Side-chain swaps in a minibinder for an Rrf2 family transcriptional regulator

The target is an Rrf2 family transcriptional regulator from the Bacteroidota/Chlorobiota group.

Target sequence: MSVFFSRQCEYAIQSIIYLAQKKEGQLTTIKEISSHLKIPFHFLGKIFQKLSRKKLLRSMKGVSGGFCLAKPADEIVLMDIILAVDGPDVMNLCVLGYKECSKTEPCPMHDEWKETKETFFASLNRKNIRAIGKNMKKEGYVGT

Starting binder sequence: PDPLEKFLIQVKRMLKGELTKRALKVFRDMLEFLRQYIDNEMIDELLRMIDEKEEEKRREENQ

Structure prediction before any mutation:
């Protein structure tokens, strides 16, 4: 598991990019998404509940039901998805032992790391999902 | 200013100093995440610099 993003978060991003390629308002089933992206069905169900609660997805029940984006892909940034799945605590993660360093003097990297982390998360707000989908390079599982 | 370019420059600056194994893993994770979605040749340059730093630390462990 990476330091900043969960597997659920990565699956959520892939799913939203896939949905962004659909016609606006087109409903897509979790079964189709699971089959196309090769993501376990149960992971997507749980993830999509989180995304719906955060107004990133809209759902419709029934035979013709499924999911679509709740707002245009050019209004969704990577950080929206990360916050919906992992919550705001992801931005406060102390990956260099930040809180344990409070028992000793902060290392020289303390301020540089804080600034670097802030610009990393700012970079995730710079491009929307529409733009990312146009430029995305994924090894082996996008667009086939 | 472009936050992506600013981030990449900041990582490059920090890689010129001494970093722990944990800091190198953190930067690798950040860069590999961005590489999935963004085509930028500096990301690959920085990943190569991290490879060199991790190799150097491995040699130090075998001293």
């Amino acid at each position: 598991m990476s330091v900043f993003f969960s597997r659920q978060c990565e699956y959520a991003i892939q799913s939203i990019i896939y949905l962004a390629q659909k016609k606006e308002g087109q409903l897509t089933t979790i079964k189709e998404i699971s089959s196309h992206l090769k993501i376990p069905f149960h992971f997507l169900g749980k993830i999509f509940q989180k995304l719906s609660r955060k107004k990133l997805l809209r759902s419709m029940k029934g035979v013709s039901g499924g999911f679509c984006l709740a707002k245009p892909a050019d209004e969704i940034v990577l950080m929206d998805i990360i916050l919906a799945v992992d919550g705001p605590d992801v931005m406060n993660l102390c990956v260099l032992g930040y809180k344990e360093c409070s028992k000793t003097e902060p290392c020289p990297m303390h301020d540089e790391w804080k600034e670097t982390k802030e610009t990393f998360f700012a970079s995730l707000n710079r491009k929307n999902i529409r733009a990312i989908g146009k430029n995305m390079k994924k090894e082996g599982y996008v667009g086939t | 200013p472009d936050p992506l370019e600013k981030f990449l420059i900041q990582v490059k600056r920090m890689l010129k100093g001494e970093l722990t194994k944990r800091a190198l893993k953190v930067f690798r994770d950040m860069l590999e995440f961005l590489r999935q979605y963004i085509d930028n040749e500096m990301i690959d340059e920085l990943l190569r610099m991290i490879d060199e730093k991790e190799e150097e630390k491995r040699r130090e462990e075998n001293q």

All structures and binding effects described here are computed predictions, not measurements.

1. The first mutant changes the binder's Ile38 to Met, and the predicted result is a gain over the starting design. In this loop position isoleucine has no steady partner, whereas methionine rests against the target's Lys127. Its longer, flexible side chain probably reaches a surface that the branched one cannot. This mutant becomes the current lead.

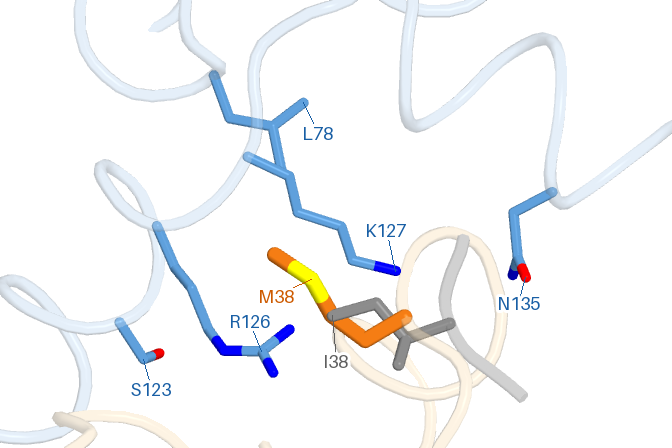
Ile38 to Met near the target's Arg126 and Lys127, with the old side chain gray, the new one orange and target residues blue. Each close-up shows one of several predicted models, with close polar atoms joined by dashes; only those that persist from model to model count as bonds in the text.

2. Swap Val26 to Asp in the second helix, and the binder is predicted to end up weaker. Valine sits against the target's Phe4, Val95 and Trp113, of which aspartate keeps only Val95. Despite some new packing elsewhere, the binder's Arg22 also loses its hydrogen bond to the target's Val95 backbone. Placing a charge among hydrophobic groups is the likely cost, and Val26 stays.

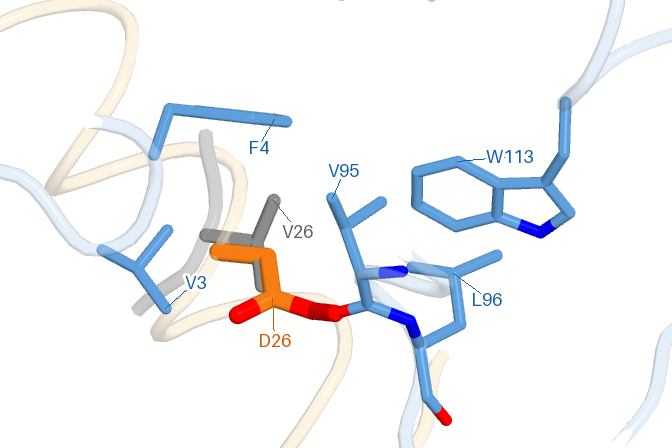
Val26 to Asp beside the target's Phe4, Val95 and Trp113.

3. With Asp29 to Glu, predicted affinity stays level with the current lead. Both acids, on the second helix, lie against the target's Ser2 and Val3 and hydrogen-bond to the Val3 backbone. The extra methylene seems to be accommodated without adding anything, so the swap is not kept.

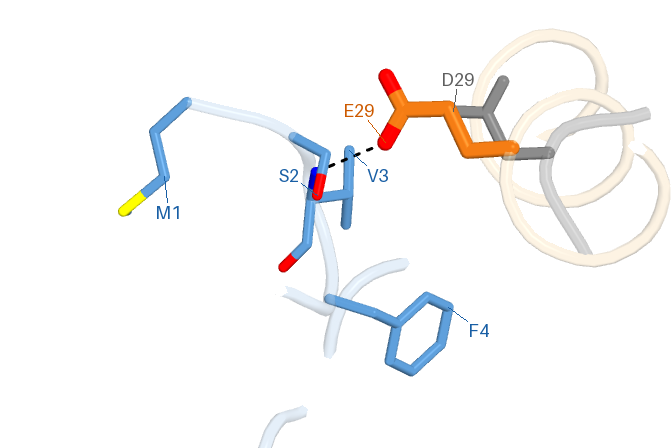
Asp29 to Glu beside the target's Ser2 and Val3.

4. For Gln10 to Asn, in the first helix, the prediction is parity with the current lead. Glutamine hydrogen-bonds to the target's Glu115 and Thr119. The shorter amide keeps the Thr119 bond and packs against Thr116, suggesting that the Glu115 bond is dispensable. The lead is unchanged.

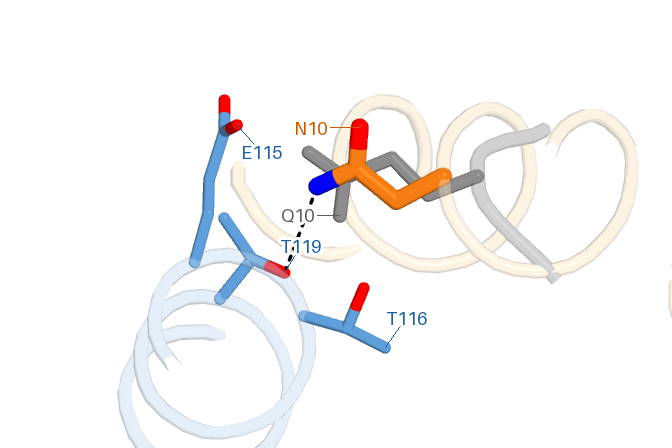
Gln10 to Asn with the target's Glu115, Thr116 and Thr119.

5. Changing Pro3 to Leu leaves the binder with much the same modelled affinity. At the start of the first helix, leucine retains proline's contacts with the target's Ala122 and Ser123 and adds Arg126. However, the binder's Asp2 loses its salt bridge to that arginine, which may cancel any benefit. Pro3 is retained.

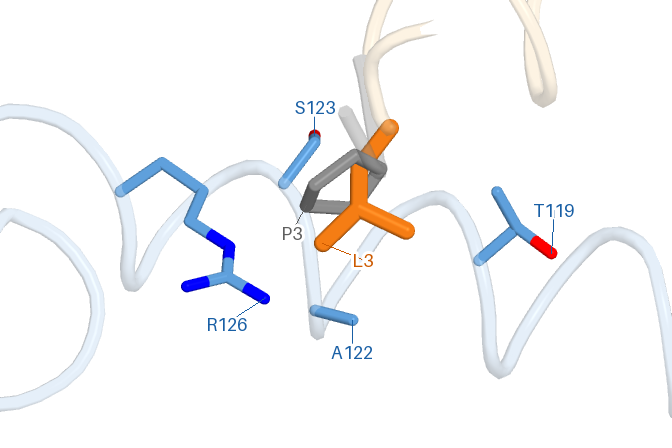
Pro3 to Leu near the target's Ala122, Ser123 and Arg126.

6. With Gln10 to Asn, Phe27 to Leu and Asp39 to Pro together, predicted affinity rises above the current lead. Asn10 preserves the hydrogen bond to the target's Thr119, and Leu27 meets Trp113 as phenylalanine did. Proline removes a negative charge from a binder loop near the target's Glu139. Relief of that repulsion is a plausible explanation, and the asparagine alone was neutral, but neither of the other swaps is isolated. All three pass into the new lead.

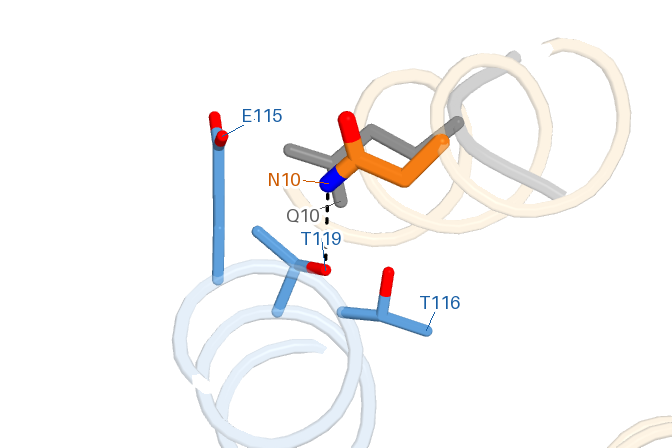
Gln10 to Asn, one of this mutant's swaps, with the target's Glu115, Thr116 and Thr119.

7. For Met14 to Ile, computed binding matches the current lead. Methionine reaches from the first helix to the target's Glu112, Trp113 and Thr116, and the shorter isoleucine gives up Trp113. That particular contact appears to matter little, though the lead keeps Met14.

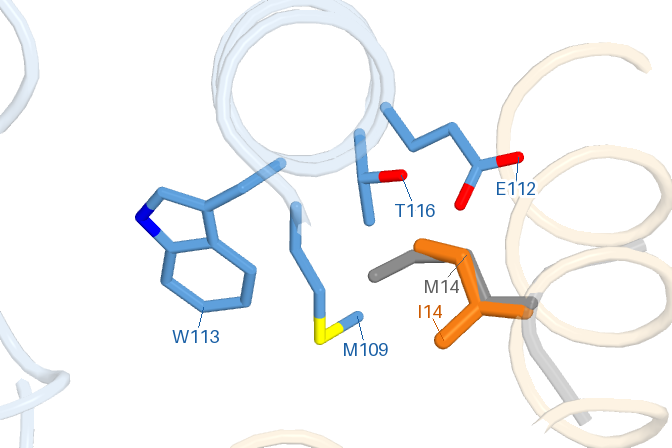
Met14 to Ile near the target's Glu112, Trp113 and Thr116.

8. Swap Val26 to Ala, Phe33 to Ile and Pro39 to Ser, and a weaker binder is predicted. Alanine no longer reaches the target's Val3 and Phe4. Ile33, in the second helix, keeps Phe5 but exchanges Ile13 and Leu124 for Phe120, while Ser39 has no steady partner. The binder's Arg22 again loses its hydrogen bond. Shrinking two hydrophobic side chains probably leaves the interface underfilled, although their shares cannot be separated. The mutant is set aside.

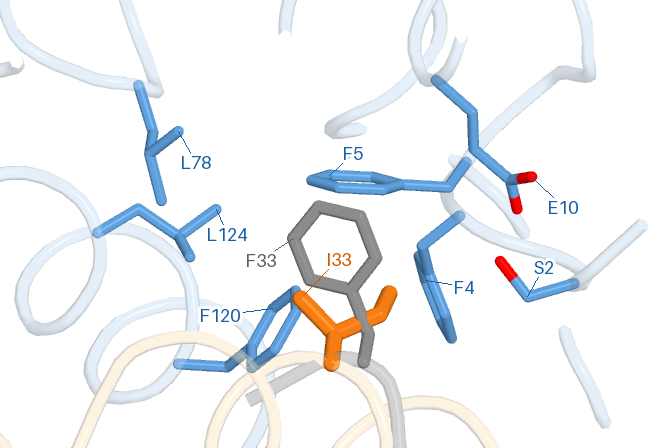
Phe33 to Ile among the target's Phe5, Phe120 and Leu124.

9. With Lys6 to Thr, Leu34 to Ile and Met38 to Leu, expected affinity holds level. Positions 6 and 34, on the first and second helices, keep their respective contacts with the target's Thr119 and Phe120. In the current lead Met38 lies against the target's Leu124, Arg126 and Lys127, and leucine trades Arg126 for Ile132. This largely conserved packing may explain the tie. None of the swaps is adopted.

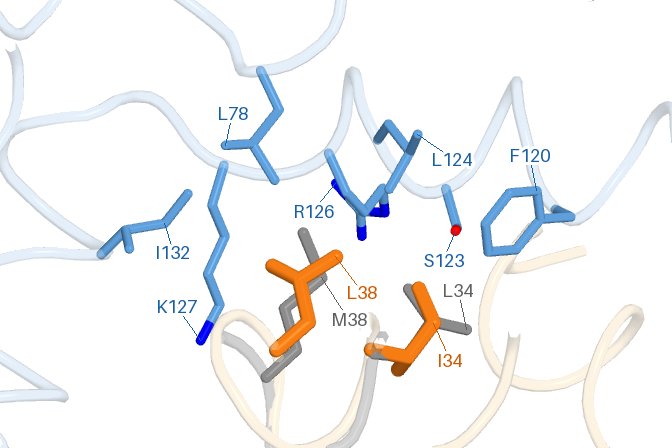
Met38 to Leu and Leu34 to Ile near the target's Phe120, Leu124, Lys127 and Ile132.

10. The prediction for Val26 to Ile is parity with the current lead. Isoleucine loses the target's Val3 but holds Phe4, Val95 and Trp113. Set beside the aspartate mutant, this suggests that the site favors a branched hydrophobic group and has room for one more carbon. Valine remains.

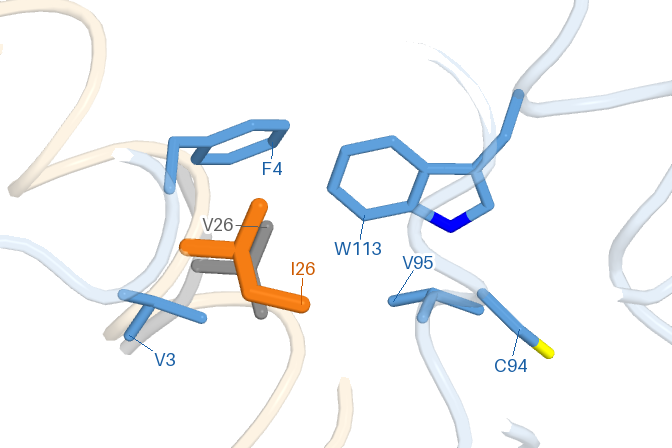
Val26 to Ile beside the target's Phe4, Val95 and Trp113.

11. Swap Lys6 to Leu, and the binder is expected to bind just like the current lead. Either side chain packs against the target's Thr119, as threonine did. The contact therefore seems to need no positive charge, and Lys6 is left in place.

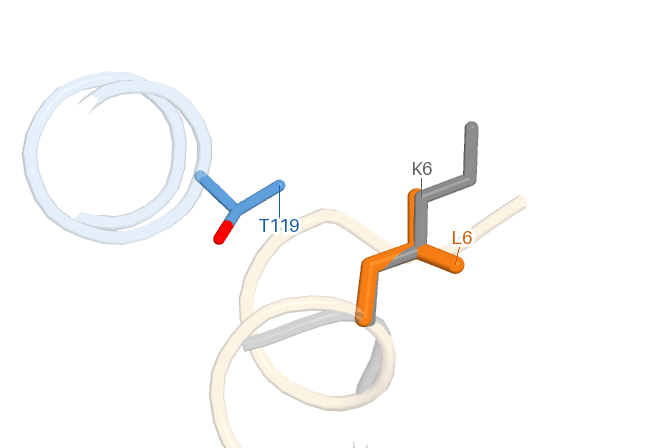
Lys6 to Leu next to the target's Thr119.

12. On reverting Asn10 to Gln, modelled affinity stays about the same. Glutamine still touches the target's Glu115 and Thr116, but here it lacks the hydrogen bond to Thr119. The two amides appear interchangeable, which points to the other swaps as the source of the sixth mutant's gain. The lead keeps Asn10.

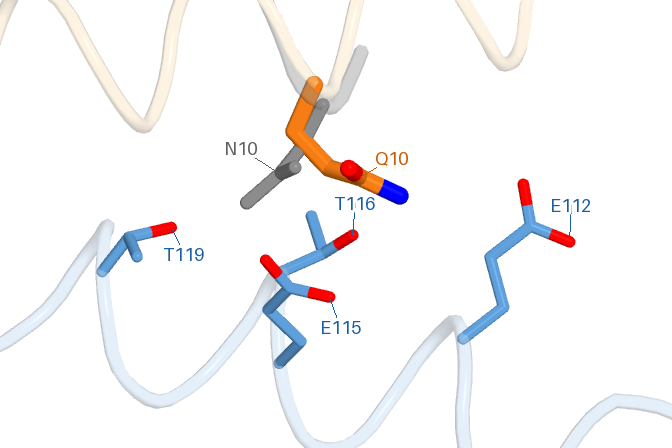
Asn10 to Gln with the target's Glu115, Thr116 and Thr119.

13. For Asn10 to Thr, Val26 to Leu and Met30 to Phe, the predicted result is a large loss. Thr10 retains only the target's Thr116, and Leu26 drops Val3. Phe30, in the second helix, adds Trp113 to methionine's contacts with Phe4 and Phe120, while the binder's Arg22 loses its bond to the target's Val95 backbone. A rigid ring may crowd this aromatic patch, particularly beside a larger residue 26, but no single swap can be blamed. All are discarded.

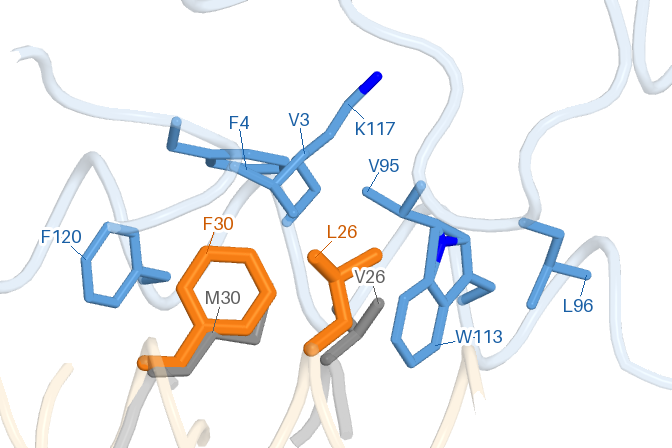
Met30 to Phe and Val26 to Leu among the target's Phe4, Val95, Trp113 and Phe120.

14. Swap Lys25 to Met in the second helix, and the binder is predicted to end up stronger. Lysine has no steady partner, and methionine only grazes the target's Val3. Nearby, the binder's Met30 replaces Leu27 against the target's Trp113. An uncharged side chain may suit the valine better, but these small changes do not clearly explain the gain. The mutant becomes the current lead.

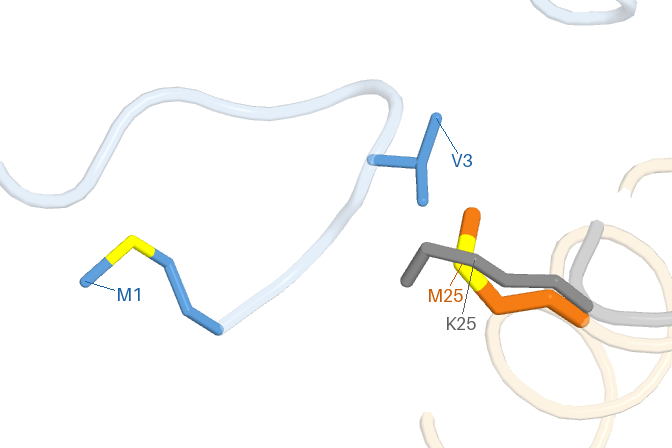
Lys25 to Met near the target's Met1 and Val3.

15. With Lys6 to Arg, Met30 to Ile and Arg35 to Lys, predicted affinity sinks far below the current lead. Arg6 still meets the target's Thr119, and position 35 has no steady partner with either residue. Ile30 keeps the target's Phe4, Trp113 and Phe120, yet the binder's Met14 and Val26 lose Trp113 and its Phe33 loses Leu124. Branching close to the backbone at position 30 may disturb the surrounding packing, although that swap is not tested alone. The lead stands.

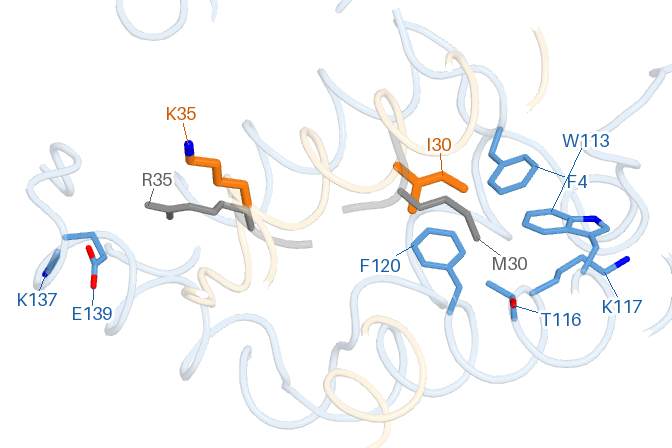
Met30 to Ile and Arg35 to Lys, with the target's Phe4, Trp113, Phe120 and Glu139.

16. For Phe7 to His, Val11 to Ile and Phe33 to Met, a large loss is computed. In the first helix, histidine keeps phenylalanine's contacts with the target's Thr116, Thr119 and Phe120 and adds hydrogen bonds to all three, while Ile11 loses valine's faint touch on Thr116. Met33 gives up the target's Ile13 and Leu124 for Phe120, as isoleucine did. The new bonds may not repay the burial of a polar ring, or the missing ring at 33 may be responsible. None of the swaps is retained.

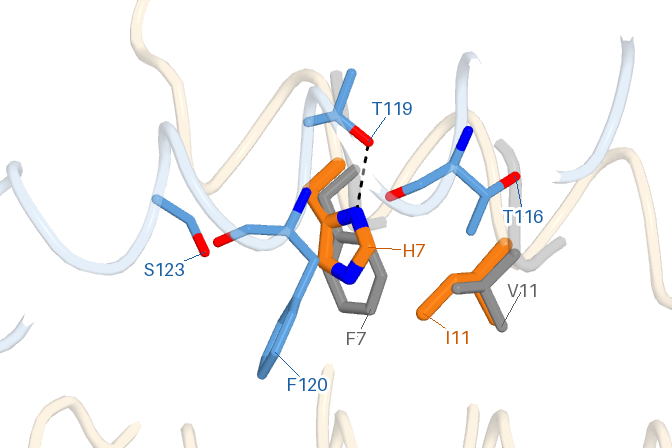
Phe7 to His and Val11 to Ile near the target's Thr116, Thr119 and Phe120.

17. Swap Asp2 to Glu, Phe7 to Leu and Ala23 to Val, and predicted binding is much like that of the current lead. Glu2 preserves the salt bridge to the target's Arg126, and Leu7 covers the same three residues as phenylalanine. Val23, in the second helix, packs against the target's Met109, where alanine only brushed Leu96. Position 7 thus seems not to require a ring, at least in this combination. The lead is unchanged.

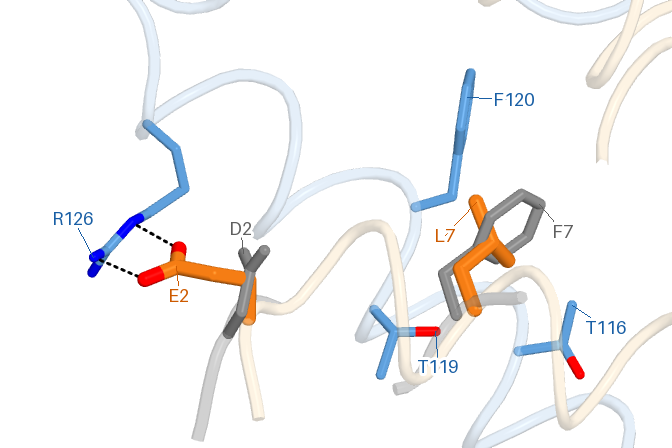
Phe7 to Leu and Asp2 to Glu, with the target's Thr116, Thr119, Phe120 and Arg126.

The best design overall is the fourteenth mutant, carrying Gln10 to Asn, Lys25 to Met, Phe27 to Leu, Ile38 to Met and Asp39 to Pro. It is predicted to bind far better than the starting design, with a confidently modelled interface.

Final binder sequence: PDPLEKFLINVKRMLKGELTKRALMVLRDMLEFLRQYMPNEMIDELLRMIDEKEEEKRREENQ

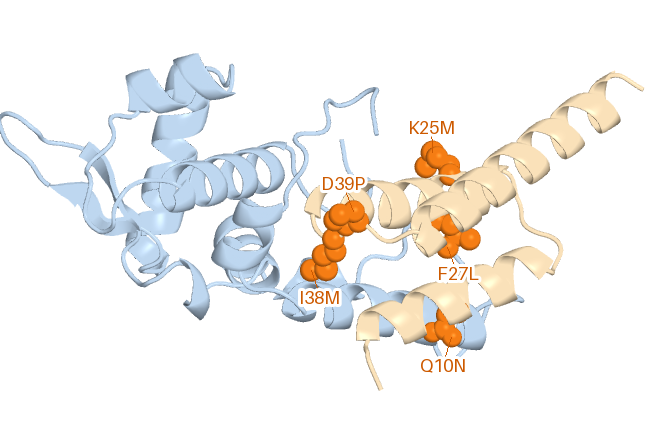
The final complex, with the target pale blue, the binder pale orange and side chains that differ from the start as orange spheres.

The predictions favor a binder that covers the target's Phe4, Phe5, Val95, Trp113 and Phe120 with well-fitted hydrophobic side chains. They support Val or Ile at binder position 26, Phe or Leu at 7, flexible Met at 30 and Phe at 33. Every mutant altering 30 or 33 fares worse, though always with other swaps present. The binder's Tyr37, never varied, extends this surface to the target's Ile13, Ile17, Leu78, Ile132 and Met136.

At the margins, the predictions favor Met at binder position 25, Met or Leu at 38 and, less certainly, no negative charge at 39 near the target's Glu139. The best design also has salt bridges from Asp2 to the target's Arg126 and from Arg13 to its Glu112 and Glu115. Position 6 is permissive, 10 accepts either amide, and 29 accepts either acid. The changes to avoid are an acid at 26 and, more tentatively, a polar ring at 7, a rigid or branched residue at 30, and a smaller one at 33.